# Nanobody variants against a DUF433 protein

Target, a DUF433 domain-containing protein from Actinomycetota: MSSTMMGSGLYDAPEVALLCGLTPDQVVRWSTATTHGDAPVRASFDRLFAFADLIAFTVARQVRENGVSDLHLRRGVAKLRLAWGVDNPLASATVIDRLATSGDSFLAQLVDDDYEDIGRGGQGTFQDVIKVHLRRIEFDAGGRPTKWSPVDGVSIDPDIQAGAPCIEGTRIPTSVVATRATDEPDEEIAFDLDLDLAAVEIAVKFEQLLAEGAGIPV

Starting nanobody: QVQLVESGGGVVQPGRSLRLSCAASGSLSDFIAVGWYRQAPGKQRELVASILIDGGFENYADSVKGRFTISRDNSKNTMYLQMNSLKPEDTAVYYCYALPRTRGGLTIRSDNAYWGQGTQVTVSS

Backbone model:
């Protein structure tokens, strides 16, 4: 074995799309080589994604939303692979830190001098978004991600509930709470599960954001 | 047509230091990144250290963090690897590399790098 298996949680393309706010077609496209270059996110397993791959998609999305083209993203990741010596550099703590602290200049170096100024709402906007994202990810000593808190009160840990979103500090999936909330008052759910009412409300709101932000059903 | 020439390798005892140099035939400003890889007998090349030319962002392999330092002298078009507290497992051929700046295009050839010929480092008692 040349490397340690990442955590126990595995995700398929629809699950990555849901959690990262992408379409399934974007997940496939960004995990597949094209005429623009190699995949910006390499799947850790055949047709399945490890937790670190999920984090790489979140970062790839933010870079693309900042106006970096598909061609430039693929070119930049290929350079990062050589410079960092890793397969998925967008999941590396040091790469994410560089994006958070020096995003404009770091991106310009990756895509050569042809890169125009980033940040369609302003340069500091991208760095601020990445700083918040970085703060919400825990890493091991080797800089590999181990836990993600996409919003306050919700965590995704590949060792808990197969990497499903859970109420922070518990093993209770947010989806379980949201399903019960269609038929029961939040106060009853909180009492039954020994949760603060605020935690139930957060779980319901989080699941509503996933359904809306993913934009997948049509 | 960039040539990279390594020097400074040799045989040293564990715990000692060496400094590798890599002289480029062109300006370092012509590159996005420069750095060092190493290859031990029977193993694949692995990253040791790298630096992005603009901004000076450095990256190190976990096995060398705190012991090795990459640096450069732009006036001499030379990069350096200071290797302290050397261990027998650091024994390898060390290659410098340089990743050239490229301009647009729809090809995957953007990862072409120049490589040096290599310099042997042997750490043995």
């Amino acid at each position: 074995m040349s490397s340690t298996m990442m955590g126990s949680g595995l995700y398929d393309a629809p699950e990555v799309a849901l959690l990262c706010g992408l379409t399934p077609d974007q997940v496939v496209r960004w995990s597949t080589a094209t005429t623009h270059g190699d995949a910006p996110v390499r799947a850790s397993f055949d047709r399945l994604f490890a937790f670190a791959d999920l984090i790489a998609f979140t970062v790839a999305r933010q870079v693309r939303e900042n106006g970096v083209s598909d061609l430039h993203l693929r070119r930049g990741v290929a350079k990062l692979r050589l410079a960092w010596g890793v397969d998925n550099p967008l999941a590396s703590a040091t790469v994410i830190d560089r994006l958070a602290t020096s995003g404009d200049s770091f991106l310009a170096q990756l895509v050569d001098d042809d890169y125009e100024d980033i940040g369609r709402g302003g340069q500091g906007t991208f760095q601020d978004v990445i700083k918040v994202h970085l703060r919400r990810i825990e890493f091991d000593a080797g800089g590999r991600p181990t836990k993600w808190s996409p919003v306050d009160g919700v965590s995704i840990d590949p060792d808990i509930q197969a990497g499903a979103p859970c109420i922070e500090g518990t093993r209770i999936p947010t989806s379980v709470v949201a399903t019960r909330a269609t038929d029961e008052p939040d106060e009853e759910i909180a009492f039954d599960l020994d949760l603060d009412l605020a935690a139930v409300e957060i779980a319901v709101k989080f699941e509503q954001l996933l359904a809306e932000g993913a934009g997948i059903p049509v | 047509q960039v040539q990279l020439v390594e020097s400074g390798g040799g045989v040293v005892q564990p715990g000692r230091s060496l400094r590798l140099s890599c002289a480029a035939s062109g300006s370092l400003s012509d590159f996005i990144a420069v750095g060092w890889y190493r290859q031990a007998p029977g193993k694949q090349r692995e990253l040791v250290a790298s630096i992005l030319i603009d901004g000076g962002f450095e990256n190190y392999a976990d096995s060398v963090k705190g012991r090795f330092t990459i640096s450069r002298d732009n006036s001499k078009n030379t990069m350096y690897l200071q290797m302290n507290s050397l261990k027998p497992e650091d024994t390898a051929v060390y290659y410098c590399y340089a990743l050239p700046r490229t301009r647009g295009g729809l090809t995957i050839r953007s990862d072409n790098a120049y490589w040096g010929q290599g310099t042997q480092v042997t750490v043995s008692s």

The site centred on a helical stretch of the target from R75 to W84, with a second patch around R98, F106 and Q109 and acidic loops nearby. Nanobody framework residues Y37 and W115 lay against target L82, CDR2 reached from target A83 to Q109, and CDR3 met target R75, K79 and L82. Numbering was sequential along each chain, not by an antibody scheme.

All structures and binding outcomes here were computed, and none was checked by experiment. Each variant was made from and compared with the incumbent, the best design up to that point.

## CDR2 and the target helix

The first variant combined S50Y and F57M in CDR2. S50 had sat against target A83 and hydrogen-bonded to its backbone, while F57 had covered target R98, S102, F106 and Q109. The pair was predicted to diminish binding and was dropped. No reliable pose emerged. Tyrosine may have crowded the helix, or methionine may have replaced the ring poorly, but the two effects could not be separated.

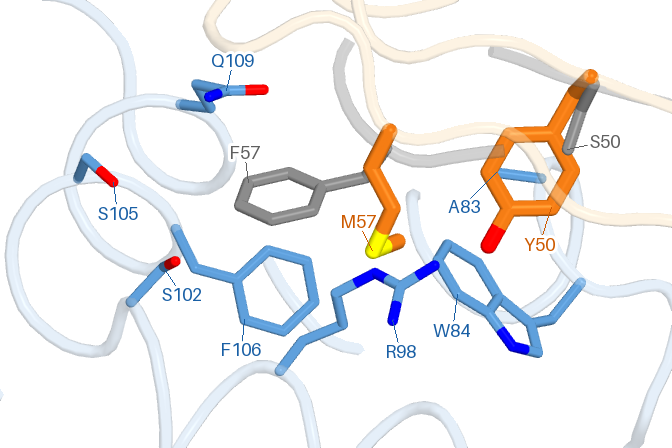
F57M and S50Y laid onto the earlier pose near target A83, R98, F106 and Q109, with old side chains gray, new ones orange and target residues blue. Here and below, any dashes link polar atoms that lie close in one sampled model; the text follows the consensus of the predictions, so the two can differ.

## CDR3 and its surroundings

S110D put a negative charge in CDR3, where serine had only grazed target A78. This change was expected to enhance affinity, and the variant became the incumbent. D110 itself merely brushed target D38 and A78. Elsewhere, binder D62 gained a salt bridge to target R144, while L47 lost its packing on target A83, and L52 and D54 loosened from target Q109. The local contacts did not explain the gain.

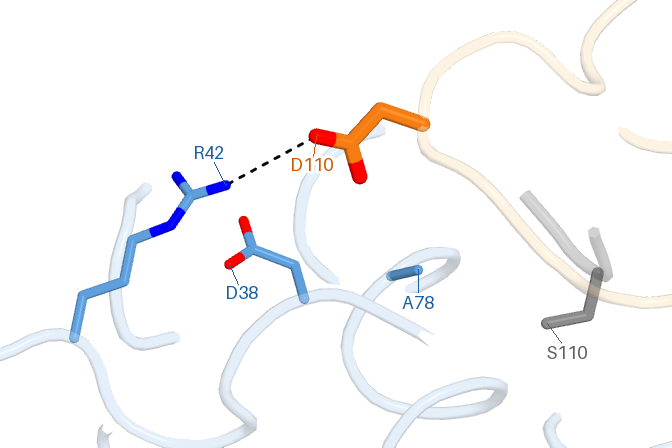
S110D, with the old binder laid onto the new pose, near target D38, R42 and A78.

G104F added a ring to a CDR3 position that had lightly touched target D113 and D114. Predicted binding diminished sharply, and the incumbent stayed. The complex had no dependable pose, perhaps because a large hydrophobic group suited neither the loop nor its acidic neighbours.

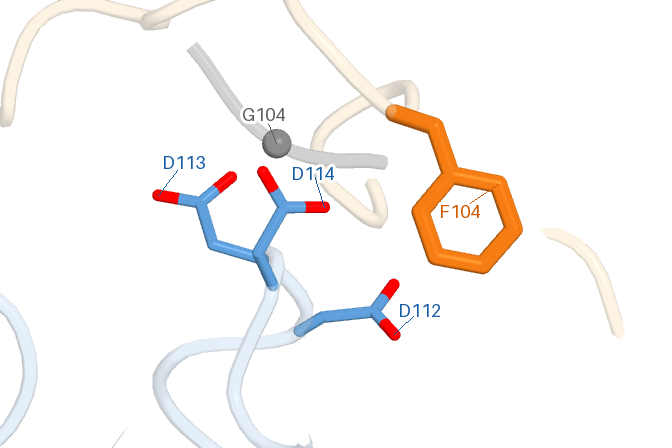
G104F beside target D112, D113 and D114.

G104D gave the same glycine, at the edge of target D113 and D114, an acidic side chain. Expected affinity was essentially unchanged, so it was not kept. D104 made no lasting target contact, and binder L47 regained target A83. Glycine thus seemed dispensable in this pose, and the aspartate may have escaped repulsion by staying clear of the target.

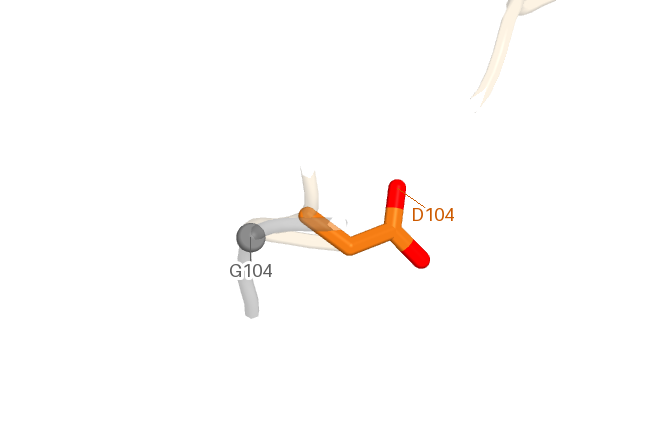
G104D, with the old binder laid onto the new pose and no target residue close enough to draw.

S50D and L99F came together, altering the serine bonded to target A83 and a CDR3 leucine that had rested on target K79 and L82. The variant was expected to reduce affinity greatly and was discarded. It could not be placed with confidence. A carboxylate cannot donate a hydrogen bond as serine does, and phenylalanine needs more room than leucine, so either change could have been responsible.

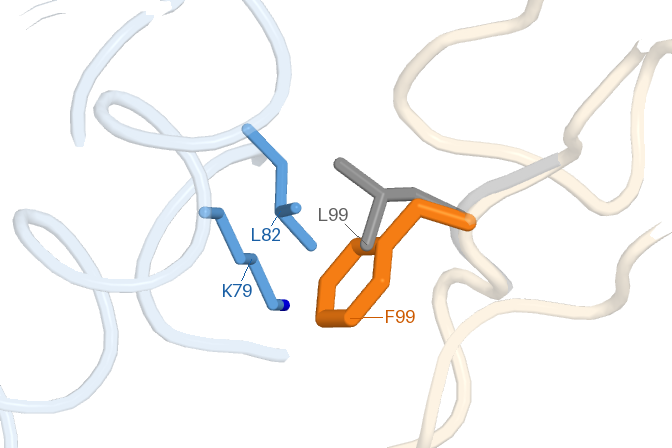
L99F laid onto the earlier pose, near target K79 and L82.

L99V shortened that leucine on target K79 and L82, while G104S added a hydroxyl beside target D113 and D114. The prediction showed little difference in binding, and neither change was retained. V99 held target L82 but no longer packed on K79, and S104 hydrogen-bonded to target D114. A small loss and a small gain may have cancelled.

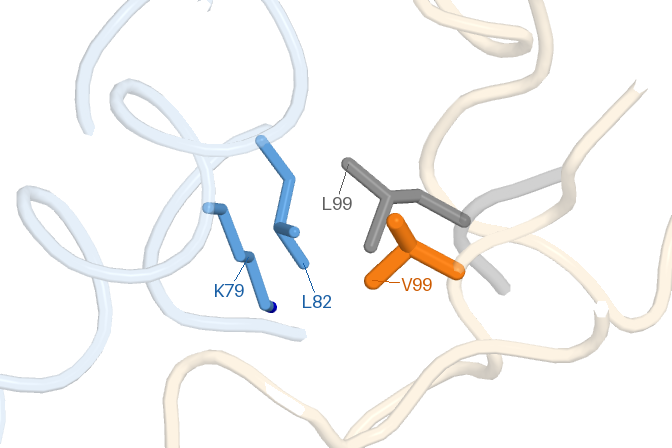
L99V beside target K79 and L82.

## Loop edges and the helix face

G55P in CDR2 was paired with R103Q in CDR3. G55 had skimmed target R98, and R103 had lacked a steady partner. Affinity was expected to stay about level, leaving the incumbent in place. P55 still skimmed target R98, and Q103 brushed target D113. Backbone hydrogen bonds appeared from binder D54 to target Q109 and from binder G104 to target D113. Both changed positions seemed peripheral in this pose.

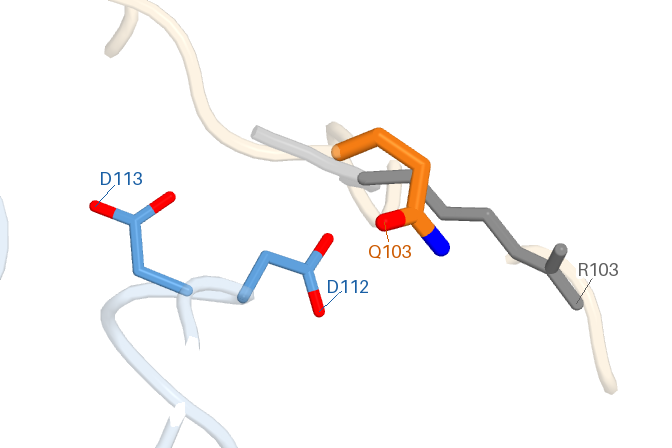
R103Q near target D112 and D113.

The next variant carried S50W and R101H, replacing the serine against target A83 and a CDR3 arginine that had just reached target Q109. A steep drop in binding was predicted, and the pair was set aside. No trustworthy pose remained. Tryptophan's bulk against the helix was a plausible cause, although the histidine could have contributed.

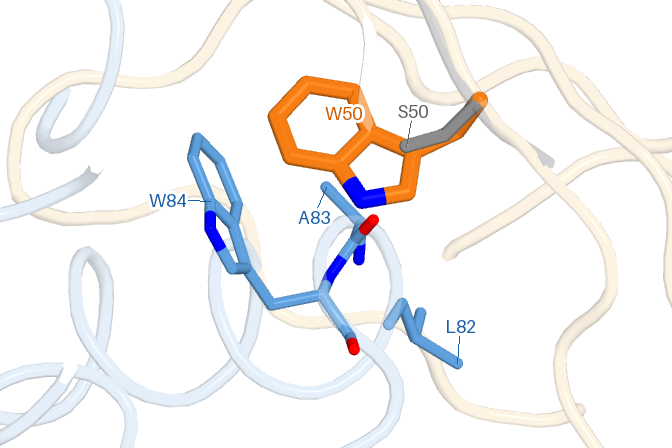
S50W laid onto the earlier pose, against target L82, A83 and W84.

D54Y changed a CDR2 aspartate that had made only glancing contact with target Q109. It was predicted neither to boost nor to diminish binding appreciably and was not adopted. Y54 lay against target Q109 and bonded to it through its own backbone. Binder L47 and F57 gained packing on target A83 and F106, respectively, but N59 lost its bond to the backbone of target W84. The contacts appeared to have been traded without net benefit.

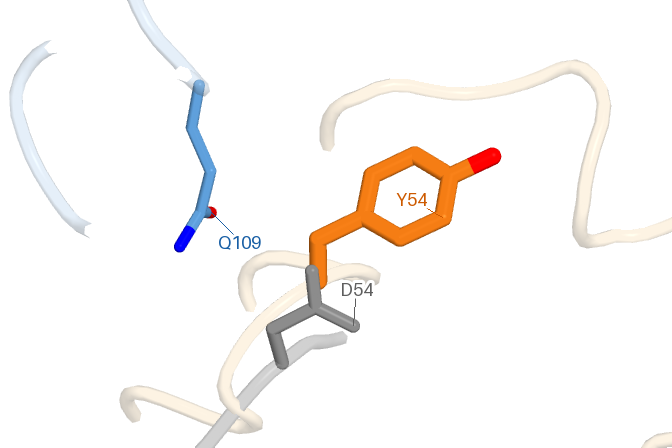
D54Y beside target Q109.

R101Y and G105L enlarged the hydrophobic surface of CDR3. R101 had brushed target Q109, and G105 had brushed target R75 and D112. Together they were expected to reduce affinity, so the incumbent stood. The pose became uncertain. The lost charge or the stiffer, bulkier loop might have been to blame.

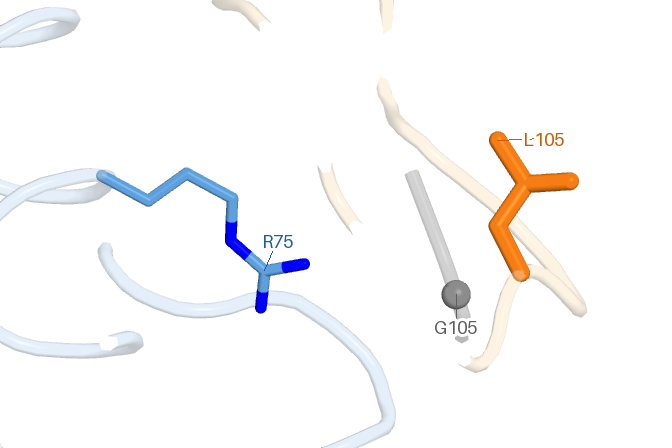
G105L near target R75.

S50Y was then tried alone, again removing the hydroxyl that had bonded to the backbone of target A83. It was predicted to diminish binding severely and was rejected. Once more there was no credible pose, this time from a single change. Since variants with aspartate and tryptophan had also lost the pose, position 50 probably needed a small, neutral side chain able to donate a hydrogen bond.

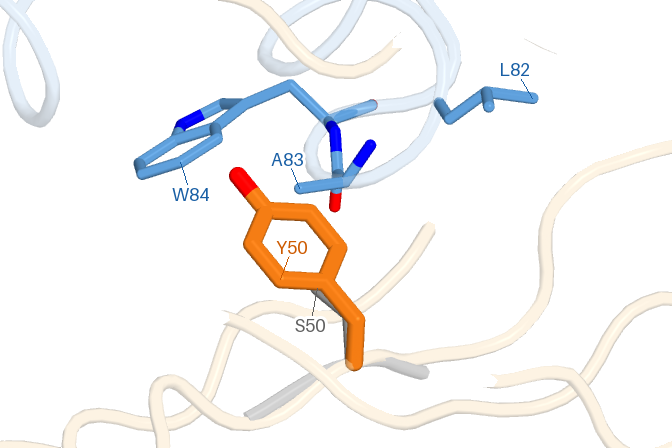
S50Y laid onto the earlier pose, against target L82, A83 and W84.

D54Q removed the charge from the aspartate bordering target Q109. Expected affinity hardly moved, and D54 stayed. Like tyrosine, glutamine packed on target Q109 and made a backbone hydrogen bond to it. Binder L47 recovered target A83, while D62 lost its salt bridge to target R144. Position 54 seemed to accept quite different side chains.

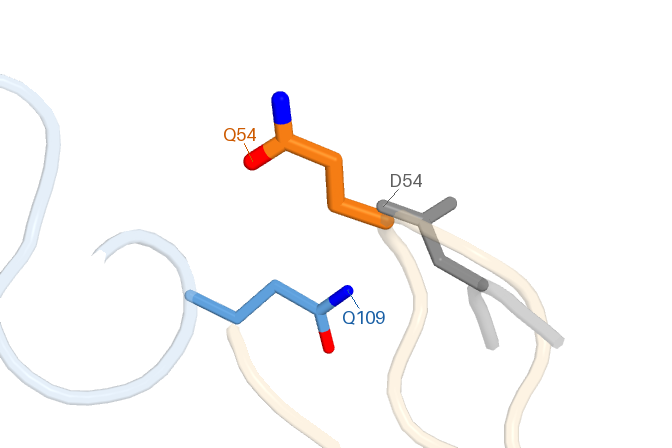
D54Q beside target Q109.

## The basic side of the helix and the flanking loops

I32D in CDR1 arrived with T102V in CDR3. I32 had leaned on target K79 and Q109, while T102 had faintly touched target K79, D112 and D113. The pair was predicted to boost binding substantially, and this variant became the incumbent.

The pose shifted. D32 formed a salt bridge with target K79, and V102 packed against target R75. Binder L47 gained target A83, and L52 and G55 engaged target Q109, while some contacts with target W84 and G85 disappeared. Aspartate plausibly complemented the lysine's charge, and valine the arginine's aliphatic stem, but neither change could be credited alone.

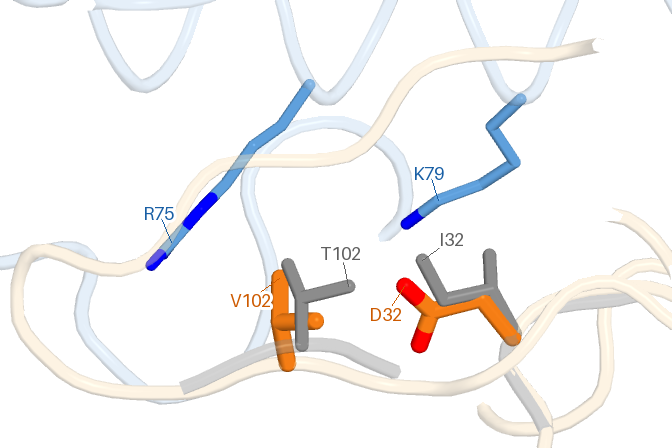
I32D and T102V, with the old binder laid onto the new pose, near target R75 and K79.

G55R and G104S replaced two glycines whose backbones now hydrogen-bonded to target Q109 and R75, respectively. Affinity was expected to fall heavily, and both changes were dropped. R55 found a salt bridge with target D97, and S104 grazed target S105. However, the pose moved, and binder Y37, L47 and S50 lost their packing on target L82 and A83. The new bridge apparently could not make up for those central contacts. Both positions had tolerated substitution earlier, so their demands may have depended on the pose.

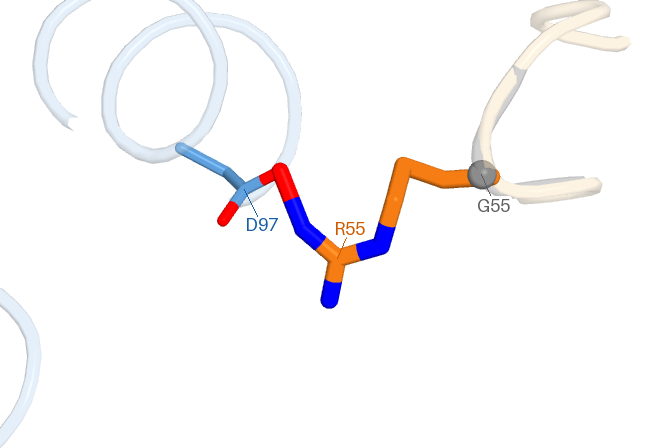
G55R, with the old binder laid onto the new pose, near target D97.

V102T and D110A were combined in CDR3. V102 had rested on target R75. D110 had by now formed a salt bridge with target R42 and packed on target A78 and R81, despite lying near the like-charged target D38. The variant was predicted to diminish binding markedly and was not kept. T102 only skimmed target R75, K79 and D112, and A110 just reached target L82. Binder R103 and G104 lost their backbone bonds to target R75, although L52 and N59 gained contacts with target W84. CDR3 had probably loosened through one or both changes.

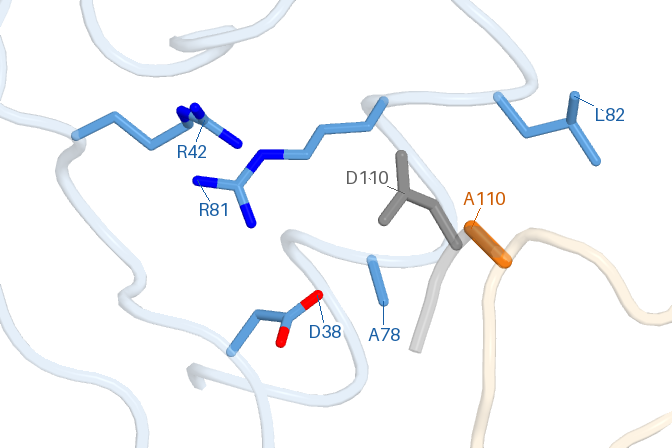
D110A among target D38, R42, A78, R81 and L82.

## The complex as a whole

The best design carried I32D, T102V and S110D: QVQLVESGGGVVQPGRSLRLSCAASGSLSDFDAVGWYRQAPGKQRELVASILIDGGFENYADSVKGRFTISRDNSKNTMYLQMNSLKPEDTAVYYCYALPRVRGGLTIRDDNAYWGQGTQVTVSS

It was predicted to bind far better than the starting nanobody, with moderate confidence in the modelled interface.

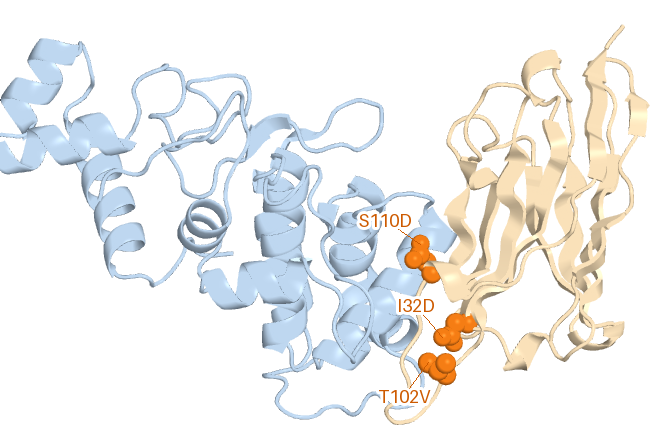
The final complex, with the target pale blue, the binder pale orange and side chains that differ from the start as orange spheres.

The predictions favored a hydrophobic cradle of binder Y37, Y97, L99 and W115 around target L82, with L47 and a small hydrogen-bonding S50 against target A83. Binder F57 covered the patch around target F106. On the charged side, they favored acidic residues at binder positions 32 and 110, facing target K79 and R42, and valine at 102 against target R75, although no variant isolated these final contacts. The CDR3 backbone bonded to target R75, while binder R103 and R109 paired with target D113 and D38.

The predictions argued against bulk or negative charge at position 50, a large ring at 104, and replacing glycines 55 and 104 together once their backbones were engaged. Extra contacts at position 54 brought no expected benefit, and a peripheral salt bridge did not compensate for a weakened hold on target L82 and A83.